# Tuning a minibinder against a DUF4440 domain

A methionine sat on the strands that formed the binding site of this target, a DUF4440 domain-containing protein from Flavobacteriales. It offered a flexible, greasy surface on a face that also carried aspartates, serines, lysines and an arginine.

Target sequence: MNRCFLLFFVLLAVSCSENATGISSKNADSAKIIESINVVRTKFNDSIRILNQRNIWGDLSGRKTLTFTDDFVTFKGNVDFIKVDRDQYDVMGKAVSGKNKVSLSGVIRRVSDKHLNFEGRISQVINGKKFVRTRRTTFMDEGKGKFWRLQNKVNGEGFVEYIDIYY

Starting binder, 71 residues: SAARILIPVAANLPNPSPEYWKRFLKEIKKLSKEELQEIIDEMKDDPFMYDLDSPAAQLALKALKKAIEEQ

Structure prediction before any mutation:
């Protein structure tokens, strides 16, 4: 008979031991009650965490079409949205057409029906010319179709181009 | 997988929140040594996706290498 259970509430040692005399049995019952309380507390905390992660706006999880358009070329690829928190997504995408390519990697936070705030890297090579965007920017639904359009539209040479995420 | 997207994102985020960085460290611990090494190799082989000299990429590389060492 392990007499340690007589004198202590033994959180650490309660699981070590099997049934014993009445005092050890009382300690085992106390350990069961405490573990039951801990299970309930854990379930409640998990429920609160899940509620705090609910989106305010519609869900964007999944694979979407990514397009690049300028005066000379249009091509497409994919961008993946992985939900990580309330209205927040890790995103990674690439579009390639021959030697032309665009990549997008960063975090998107949906802040309205029409606005996706982006932080990360957008890299492109178009007709041999490299351009990289690392400033915080926005993709906006301009009401021109089912897509969010990058609001930093002018490239390093002063030409307008479009990078769009279709929904 | 979520880790395959999380790591490129982390390598390109110059100012991640502490909560973001904690999640990143937690997720890379779930990967095998082989998976971690494959990702490191991909980062080194793709200068279009990564600026390997950037502080963000270097911090991500250090974390990946440390995760390999701890296995």

All the structures and binding verdicts here came from computation, with no experiments behind them.

In the starting model, the binder's first helix lay across target Ile82, Asp90, Met92 and Gly106, while a binder loop reached the stretches around target Lys101 and Ser123. Every mutation below was in the binder, and each variant was compared with the template, meaning the best design up to that point.

## Val9 to Thr and Phe48 to Asp

Val9, in the first helix, rested against target Asp90 and Gly106. Phe48, in the loop, covered target Lys101 through Ser103 and Ser123 through Val125. Making both polar was predicted to be strongly deleterious, and the starting design remained the template. The variant had no reliable placement on the target, so loss of hydrophobic packing was only a plausible guess at the cause.

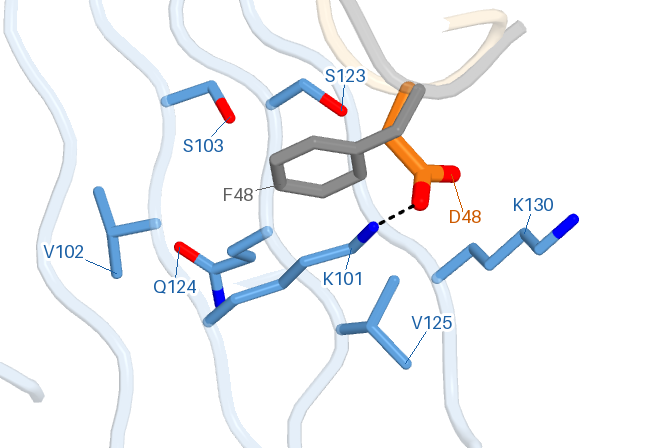
Phe48 to Asp, with the old side chain gray, the new one orange and target residues, including Lys101, Ser123 and Val125, blue. In every panel, a dashed line is a polar contact in that particular model; the text goes by what most predictions agree on, which may be fewer bonds.

## Pro8 to Ala and Leu13 to Met

Pro8 touched target Met92 from the first helix, and Leu13, just past that helix, contacted target Val107 and Glu119. This pair was predicted to be beneficial and became the template.

Ala8 kept the Met92 contact, and the backbones of binder residues 8 and 9 gained hydrogen bonds to target Ser105. Met13 held on to Val107 alone. Removing a proline may have let the helix settle better, though the methionine's share could not be separated.

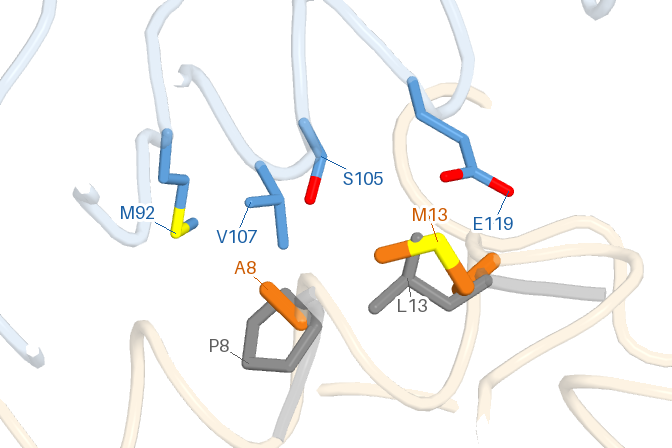
Leu13 to Met and Pro8 to Ala, with target Met92, Ser105, Val107 and Glu119.

## Ile5 to Lys and Phe48 to Met

Ile5, in the first helix, sat among target Ile82, Asp90, Val91 and Met92, while Phe48 spread over its patch and target Lys94. The variant was predicted to be strongly deleterious.

Lys5 formed a salt bridge with target Asp80 but left Asp90 and Val91. Met48 covered less than the ring had, and binder Asp51 lost its salt bridge to target Arg121. The new charge pair apparently could not repay those losses.

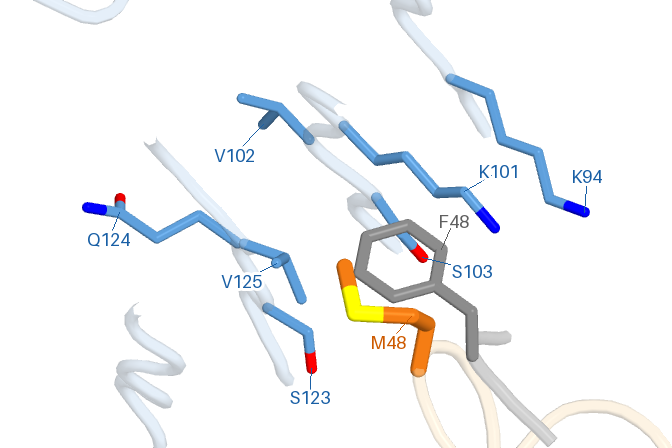
Phe48 to Met, with target Lys94, Lys101, Ser103 and Val125.

## Ile5 to Val and Tyr20 to Gln

Ile5 still occupied the patch around target Met92, and Tyr20, in the second helix, leaned on target Val107. A large beneficial effect was predicted, and both mutations were carried forward.

Val5 kept all of isoleucine's partners with one carbon fewer, while Gln20 only grazed the target. The hydrogen bonding to target Ser105 passed from the backbone of residues 8 and 9 to binder Asn12, and binder Met13 reached target Gly106. Less bulk at either position may have let the helix reseat.

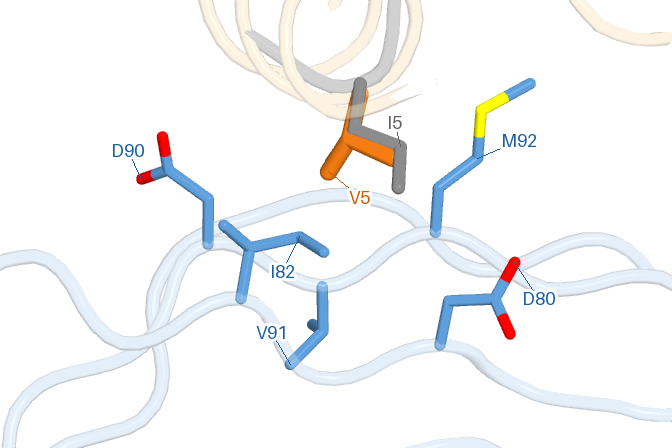
Ile5 to Val, with target Ile82, Asp90, Val91 and Met92.

## Val5 to Phe and Ala8 to Thr

Both residues contacted target Met92, and Val5 also met target Ile82, Asp90 and Val91. Enlarging them was predicted to be highly deleterious.

Phe5 added target Asp80 and the Thr8 backbone bonded to target Ser105. In the binder's loop, however, Asp46 lost its salt bridge to target Lys94, and Met49 left target Met92 and Ser103. Extra bulk under the helix probably disturbed the loop's fit.

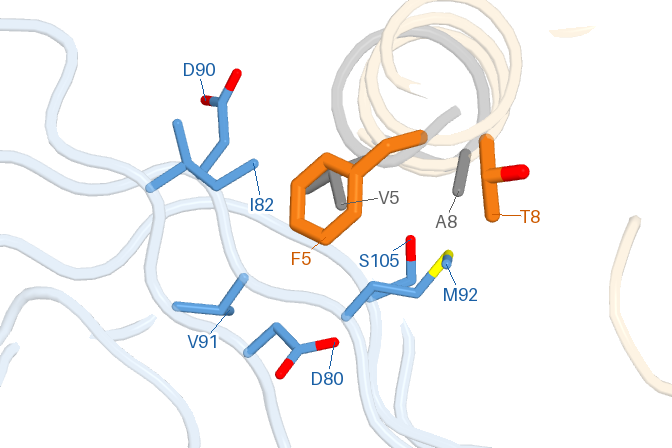
Val5 to Phe and Ala8 to Thr, with target Asp80, Ile82, Met92 and Ser105.

## Val5 to Leu and Asn12 to Gly

Val5 held the same patch, and Asn12, at the end of the helix, hydrogen bonded to target Ser105 and lay against target Arg121. The prediction was strongly deleterious.

Leu5 lost target Asp90, and Gly12 kept neither of its old interactions, making a backbone-to-backbone bond with Arg121 instead. Leucine's different branching or glycine's flexibility and missing side chain could each have been responsible.

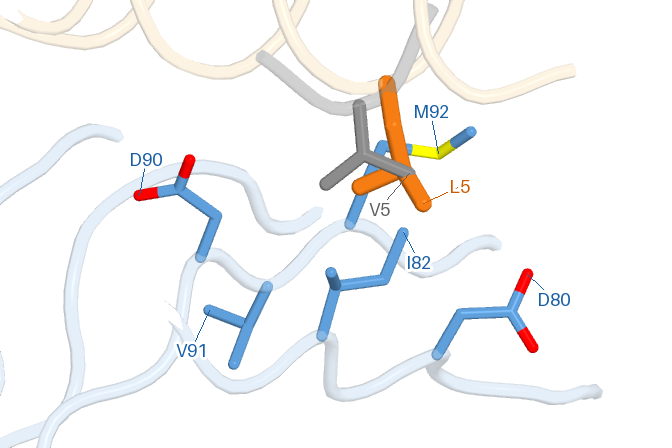
Val5 to Leu, with target Ile82, Asp90, Val91 and Met92.

## Arg23 to Lys and Asp46 to Tyr

Arg23, in the second helix, touched target Val84 and paired with target Asp90, while loop residue Asp46 paired with target Lys94. Replacing them was predicted to be severely deleterious. No trustworthy complex emerged. Disturbing both salt bridges at once may have been too much, but there were no contacts to check that against.

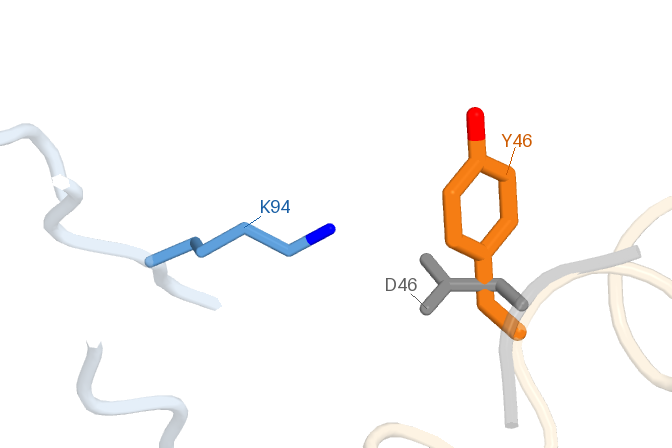
Asp46 to Tyr beside target Lys94, with the variant laid onto the earlier design's pose.

## Arg4 to Leu and Asp51 to Glu

Arg4, in the first helix, only brushed target Met92, and loop residue Asp51 formed a salt bridge with target Arg121. Together the mutations were predicted to be strongly deleterious. The binder's position became uncertain, leaving the cause unexplained.

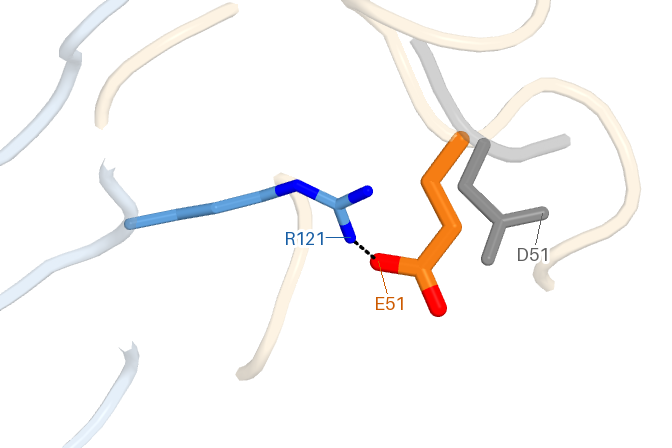
Asp51 to Glu, with target Arg121.

## Val9 to Tyr and Asn12 to Asp

Val9 faced target Asp90 and Gly106, and Asn12 engaged target Ser105 and Arg121. A large deleterious effect was predicted, with no dependable binding mode. A tyrosine ring may have been too big for a spot so close to the target's backbone, although the new charge at position 12 could also have contributed.

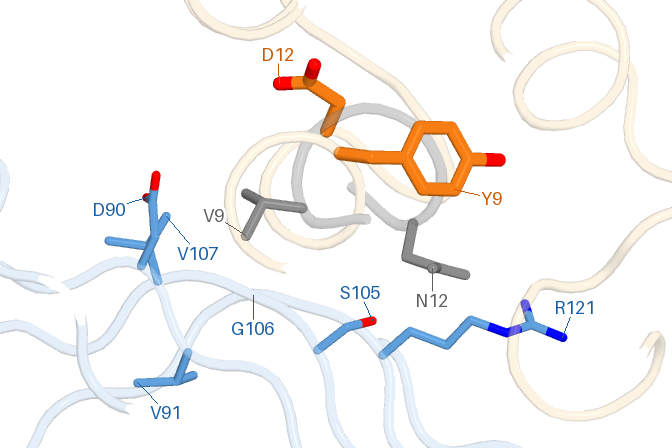
Val9 to Tyr and Asn12 to Asp, with target Asp90, Ser105, Gly106 and Arg121.

## Leu6 to Pro and Asp51 to Glu

Leu6, in the first helix, made glancing contact with target Asp90, and Asp51 paired with target Arg121. This variant was predicted to be highly deleterious.

Glu51 bridged to both Arg121 and target Lys130, and Pro6 still skimmed Asp90, but binder Met13 came away from target Gly106 and Val107. Proline cannot donate a helical hydrogen bond, so distortion was a reasonable suspect. Glu51 could not be cleared, since both variants carrying it fared badly.

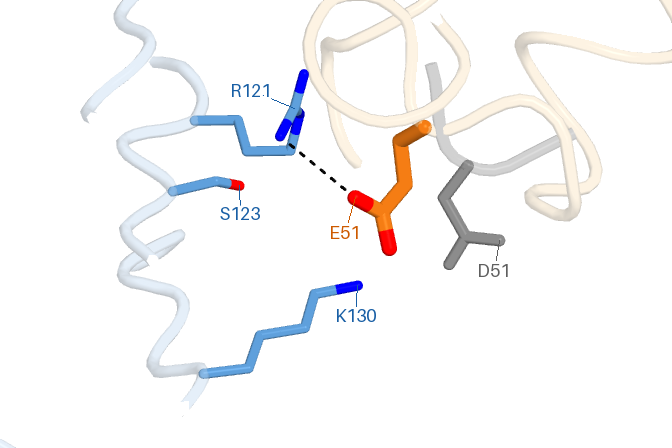
Asp51 to Glu, with target Arg121, Ser123 and Lys130.

## Leu6 to Phe and Asn12 to Tyr

Leu6 hardly reached target Asp90, whereas Asn12 bonded to target Ser105 and touched target Arg121. Installing the two aromatics was predicted to be strongly deleterious.

The binder adopted a different pose, with Phe6 on target Met92 and Tyr12 just grazing target Val107. The original arrangement probably could not accommodate one or both rings.

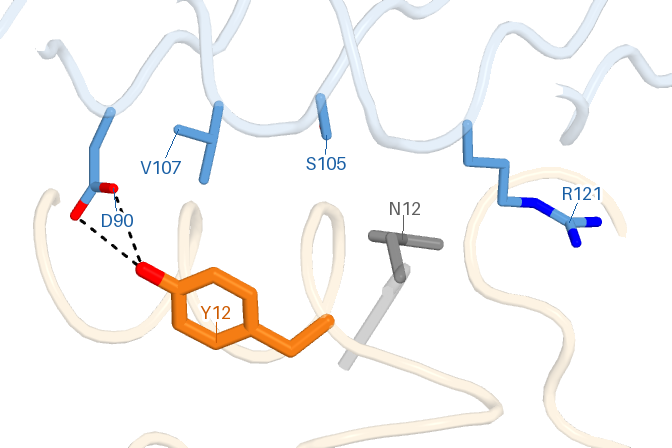
Asn12 to Tyr, with target Asp90, Ser105, Val107 and Arg121.

## Asp46 to Phe and Asp51 to Pro

These loop aspartates formed salt bridges with target Lys94 and Arg121, respectively. Their replacement was predicted to be neutral, and the template stayed.

Phe46 found no lasting partner, but Pro51 lay against Arg121, and binder Asn12 gained a backbone bond to that arginine while losing its hydrogen bond to target Ser105. The salt bridges appeared dispensable, or at least replaceable.

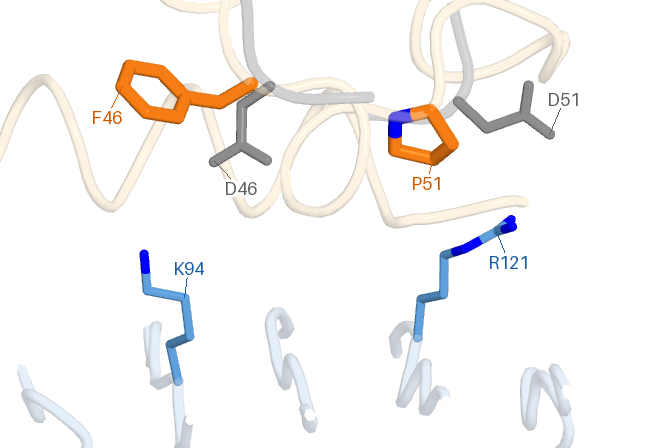
Asp51 to Pro and Asp46 to Phe, with target Lys94 and Arg121.

## Val9 to Thr and Phe48 to Asp, in the Val5 template

Val9 still touched target Asp90 and Gly106, and Phe48 still covered the stretches around target Lys101 and Ser123. This time the pair was predicted to be beneficial, and the variant became the template.

Thr9 preserved valine's packing and added a hydrogen bond to the Gly106 backbone, as its similar shape and hydroxyl allowed. Asp48 formed a salt bridge with Lys101 and backbone hydrogen bonds to target Arg121 and Ser123. Binder Leu6 settled onto target Ile82 and Asp90, while binder Arg23 lost its salt bridge.

The same mutations had been strongly deleterious in the starting design. The intervening changes at positions 5, 8, 13 and 20 presumably seated the binder so that these polar groups could find partners.

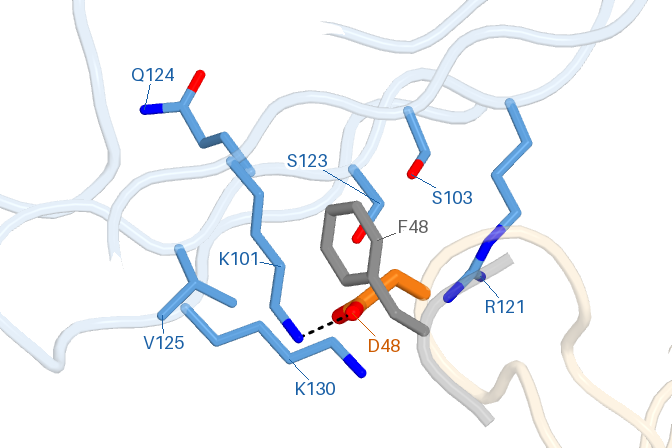
Phe48 to Asp, with target Lys101, Arg121 and Ser123.

## Leu25 to Lys and Asp53 to Ser

Neither Leu25, in the second helix, nor loop residue Asp53 had a persistent target contact. The variant was predicted to be neutral and was not kept. The new side chains also stayed off the target, which probably explained the result, despite some added contacts elsewhere.

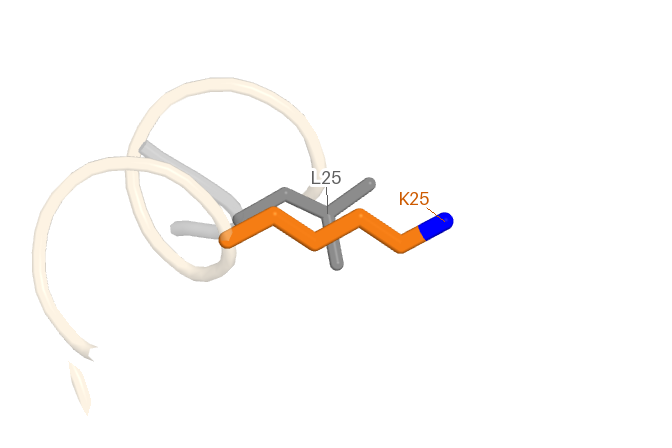
Leu25 to Lys, with no target residue near enough to draw.

## Ala10 to Asn and Phe24 to Met

Ala10 and Phe24, in the first and second helices, likewise lacked steady partners on the target. The prediction was again neutral, leaving the template unchanged. Neither replacement engaged the target, and an added backbone bond from binder Thr9 to target Ser105 brought no evident gain.

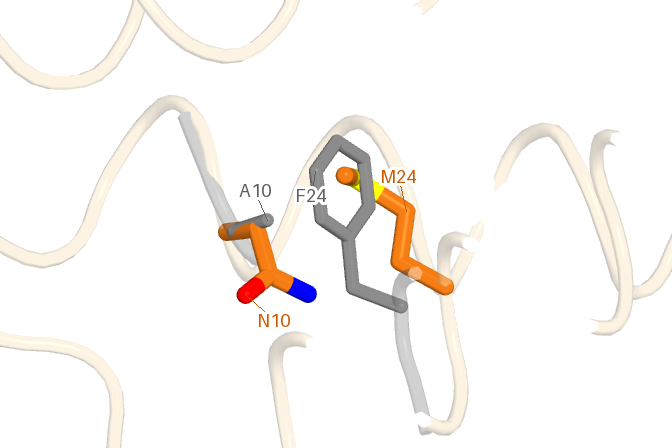
Ala10 to Asn and Phe24 to Met, with no target residue close enough to show.

## Pro47 to Asp and Leu59 to Arg

Pro47 bonded to target Arg121 through the loop backbone, and Leu59, in the fourth helix, made no stable contact. These mutations were predicted to be neutral and were left behind.

Asp47 kept that bond and added one to target Lys130, Arg59 stayed clear, and binder Leu6 lost its packing. A contact made through the backbone plausibly cared little about the side chain.

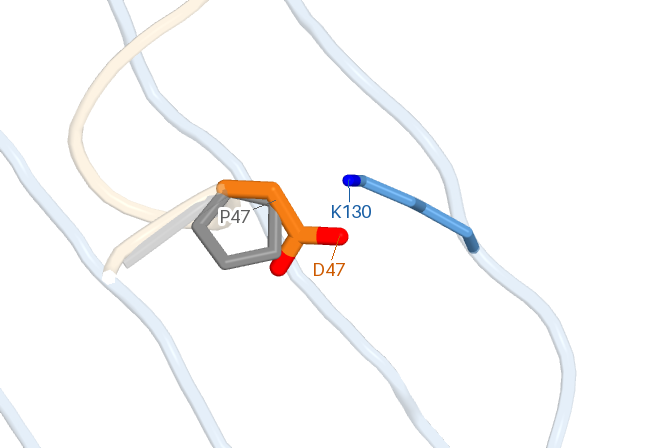
Pro47 to Asp, with target Lys130.

## Leu6 to Ala and Asp48 to Phe

Leu6 now rested on target Ile82 and Asp90, and Asp48 engaged target Lys101, Arg121 and Ser123. The combination was predicted to be strongly deleterious.

Ala6 scarcely reached Asp90. Phe48 recovered its broad footprint but gave up the salt bridge and the Arg121 bond, and binder Asn12 lost its hydrogen bond to target Ser105. Wider coverage apparently did not offset the missing leucine and polar contacts.

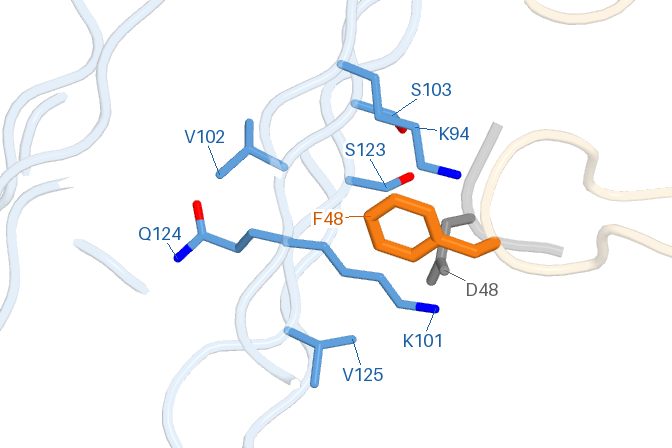
Asp48 to Phe, with target Lys94, Lys101, Ser123 and Val125.

## Asp48 to Gln and Met49 to Asn

Asp48 paired with target Lys101, and its neighbor Met49 lay across target Met92, Lys94 and Ser103. A large deleterious effect was predicted.

Gln48 hydrogen bonded to target Arg121, Ser123 and Gln124 but left Lys101. Asn49 kept Ser103 and gained a backbone bond to Arg121, yet lost Met92 and Lys94. Neutral hydrogen bonds, which compete with water, seemed a poor trade for a charge pair and methionine's packing.

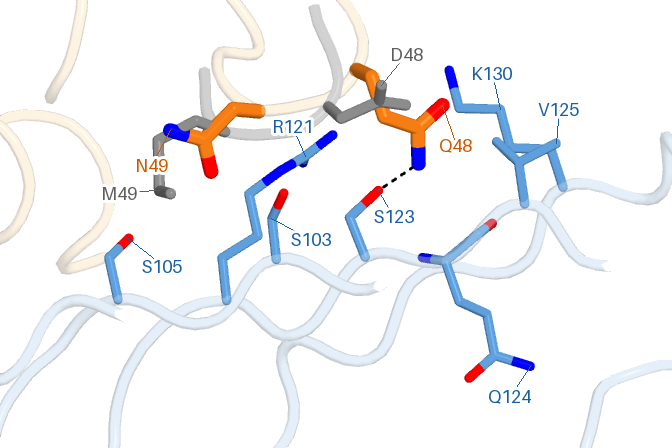
Asp48 to Gln and Met49 to Asn, with target Ser103, Arg121, Ser123 and Gln124.

## The resulting design and what the target favored

The best design combined Ile5 to Val, Pro8 to Ala, Val9 to Thr, Leu13 to Met, Tyr20 to Gln and Phe48 to Asp. Together these were predicted to be strongly beneficial relative to the start, and the interface was modelled with confidence.

Final sequence: SAARVLIATAANMPNPSPEQWKRFLKEIKKLSKEELQEIIDEMKDDPDMYDLDSPAAQLALKALKKAIEEQ

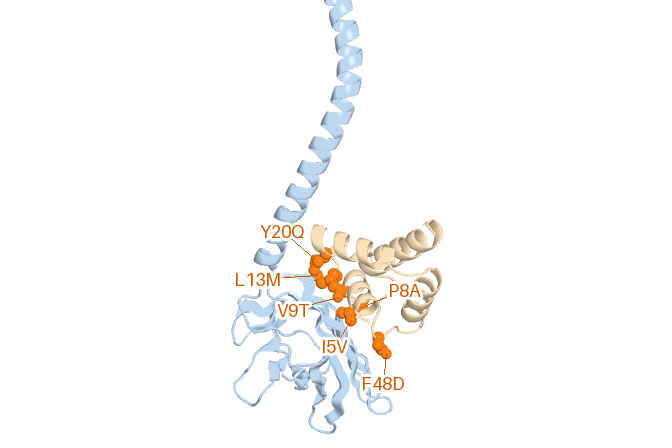
The final complex, with the target pale blue, the binder pale orange and side chains that differ from the start as orange spheres.

Because mutations came in pairs, preferences at single positions remained inferences. On the binder's first helix, the predictions favored compact residues at positions 5 and 8, valine and alanine, against target Met92, with Leu6 on target Ile82 and Asp90. They favored small polar side chains further along, Thr9 for the backbone of target Gly106 and Asn12 for target Ser105, followed by a hydrophobic Met13 on target Val107.

In the binder's loop, they favored an acidic residue 48 facing target Lys101 once the earlier mutations were in place, a hydrophobic Met49 reaching target Met92, and a backbone able to bond with target Arg121 and Ser123. Binder positions 10, 24, 25, 47, 53 and 59 tolerated the changes tried.

The predictions argued against aromatics or proline on the contact face of the first helix, longer side chains at position 5, and giving up close packing at positions 5, 6 or 49, even where new salt bridges or hydrogen bonds appeared in return.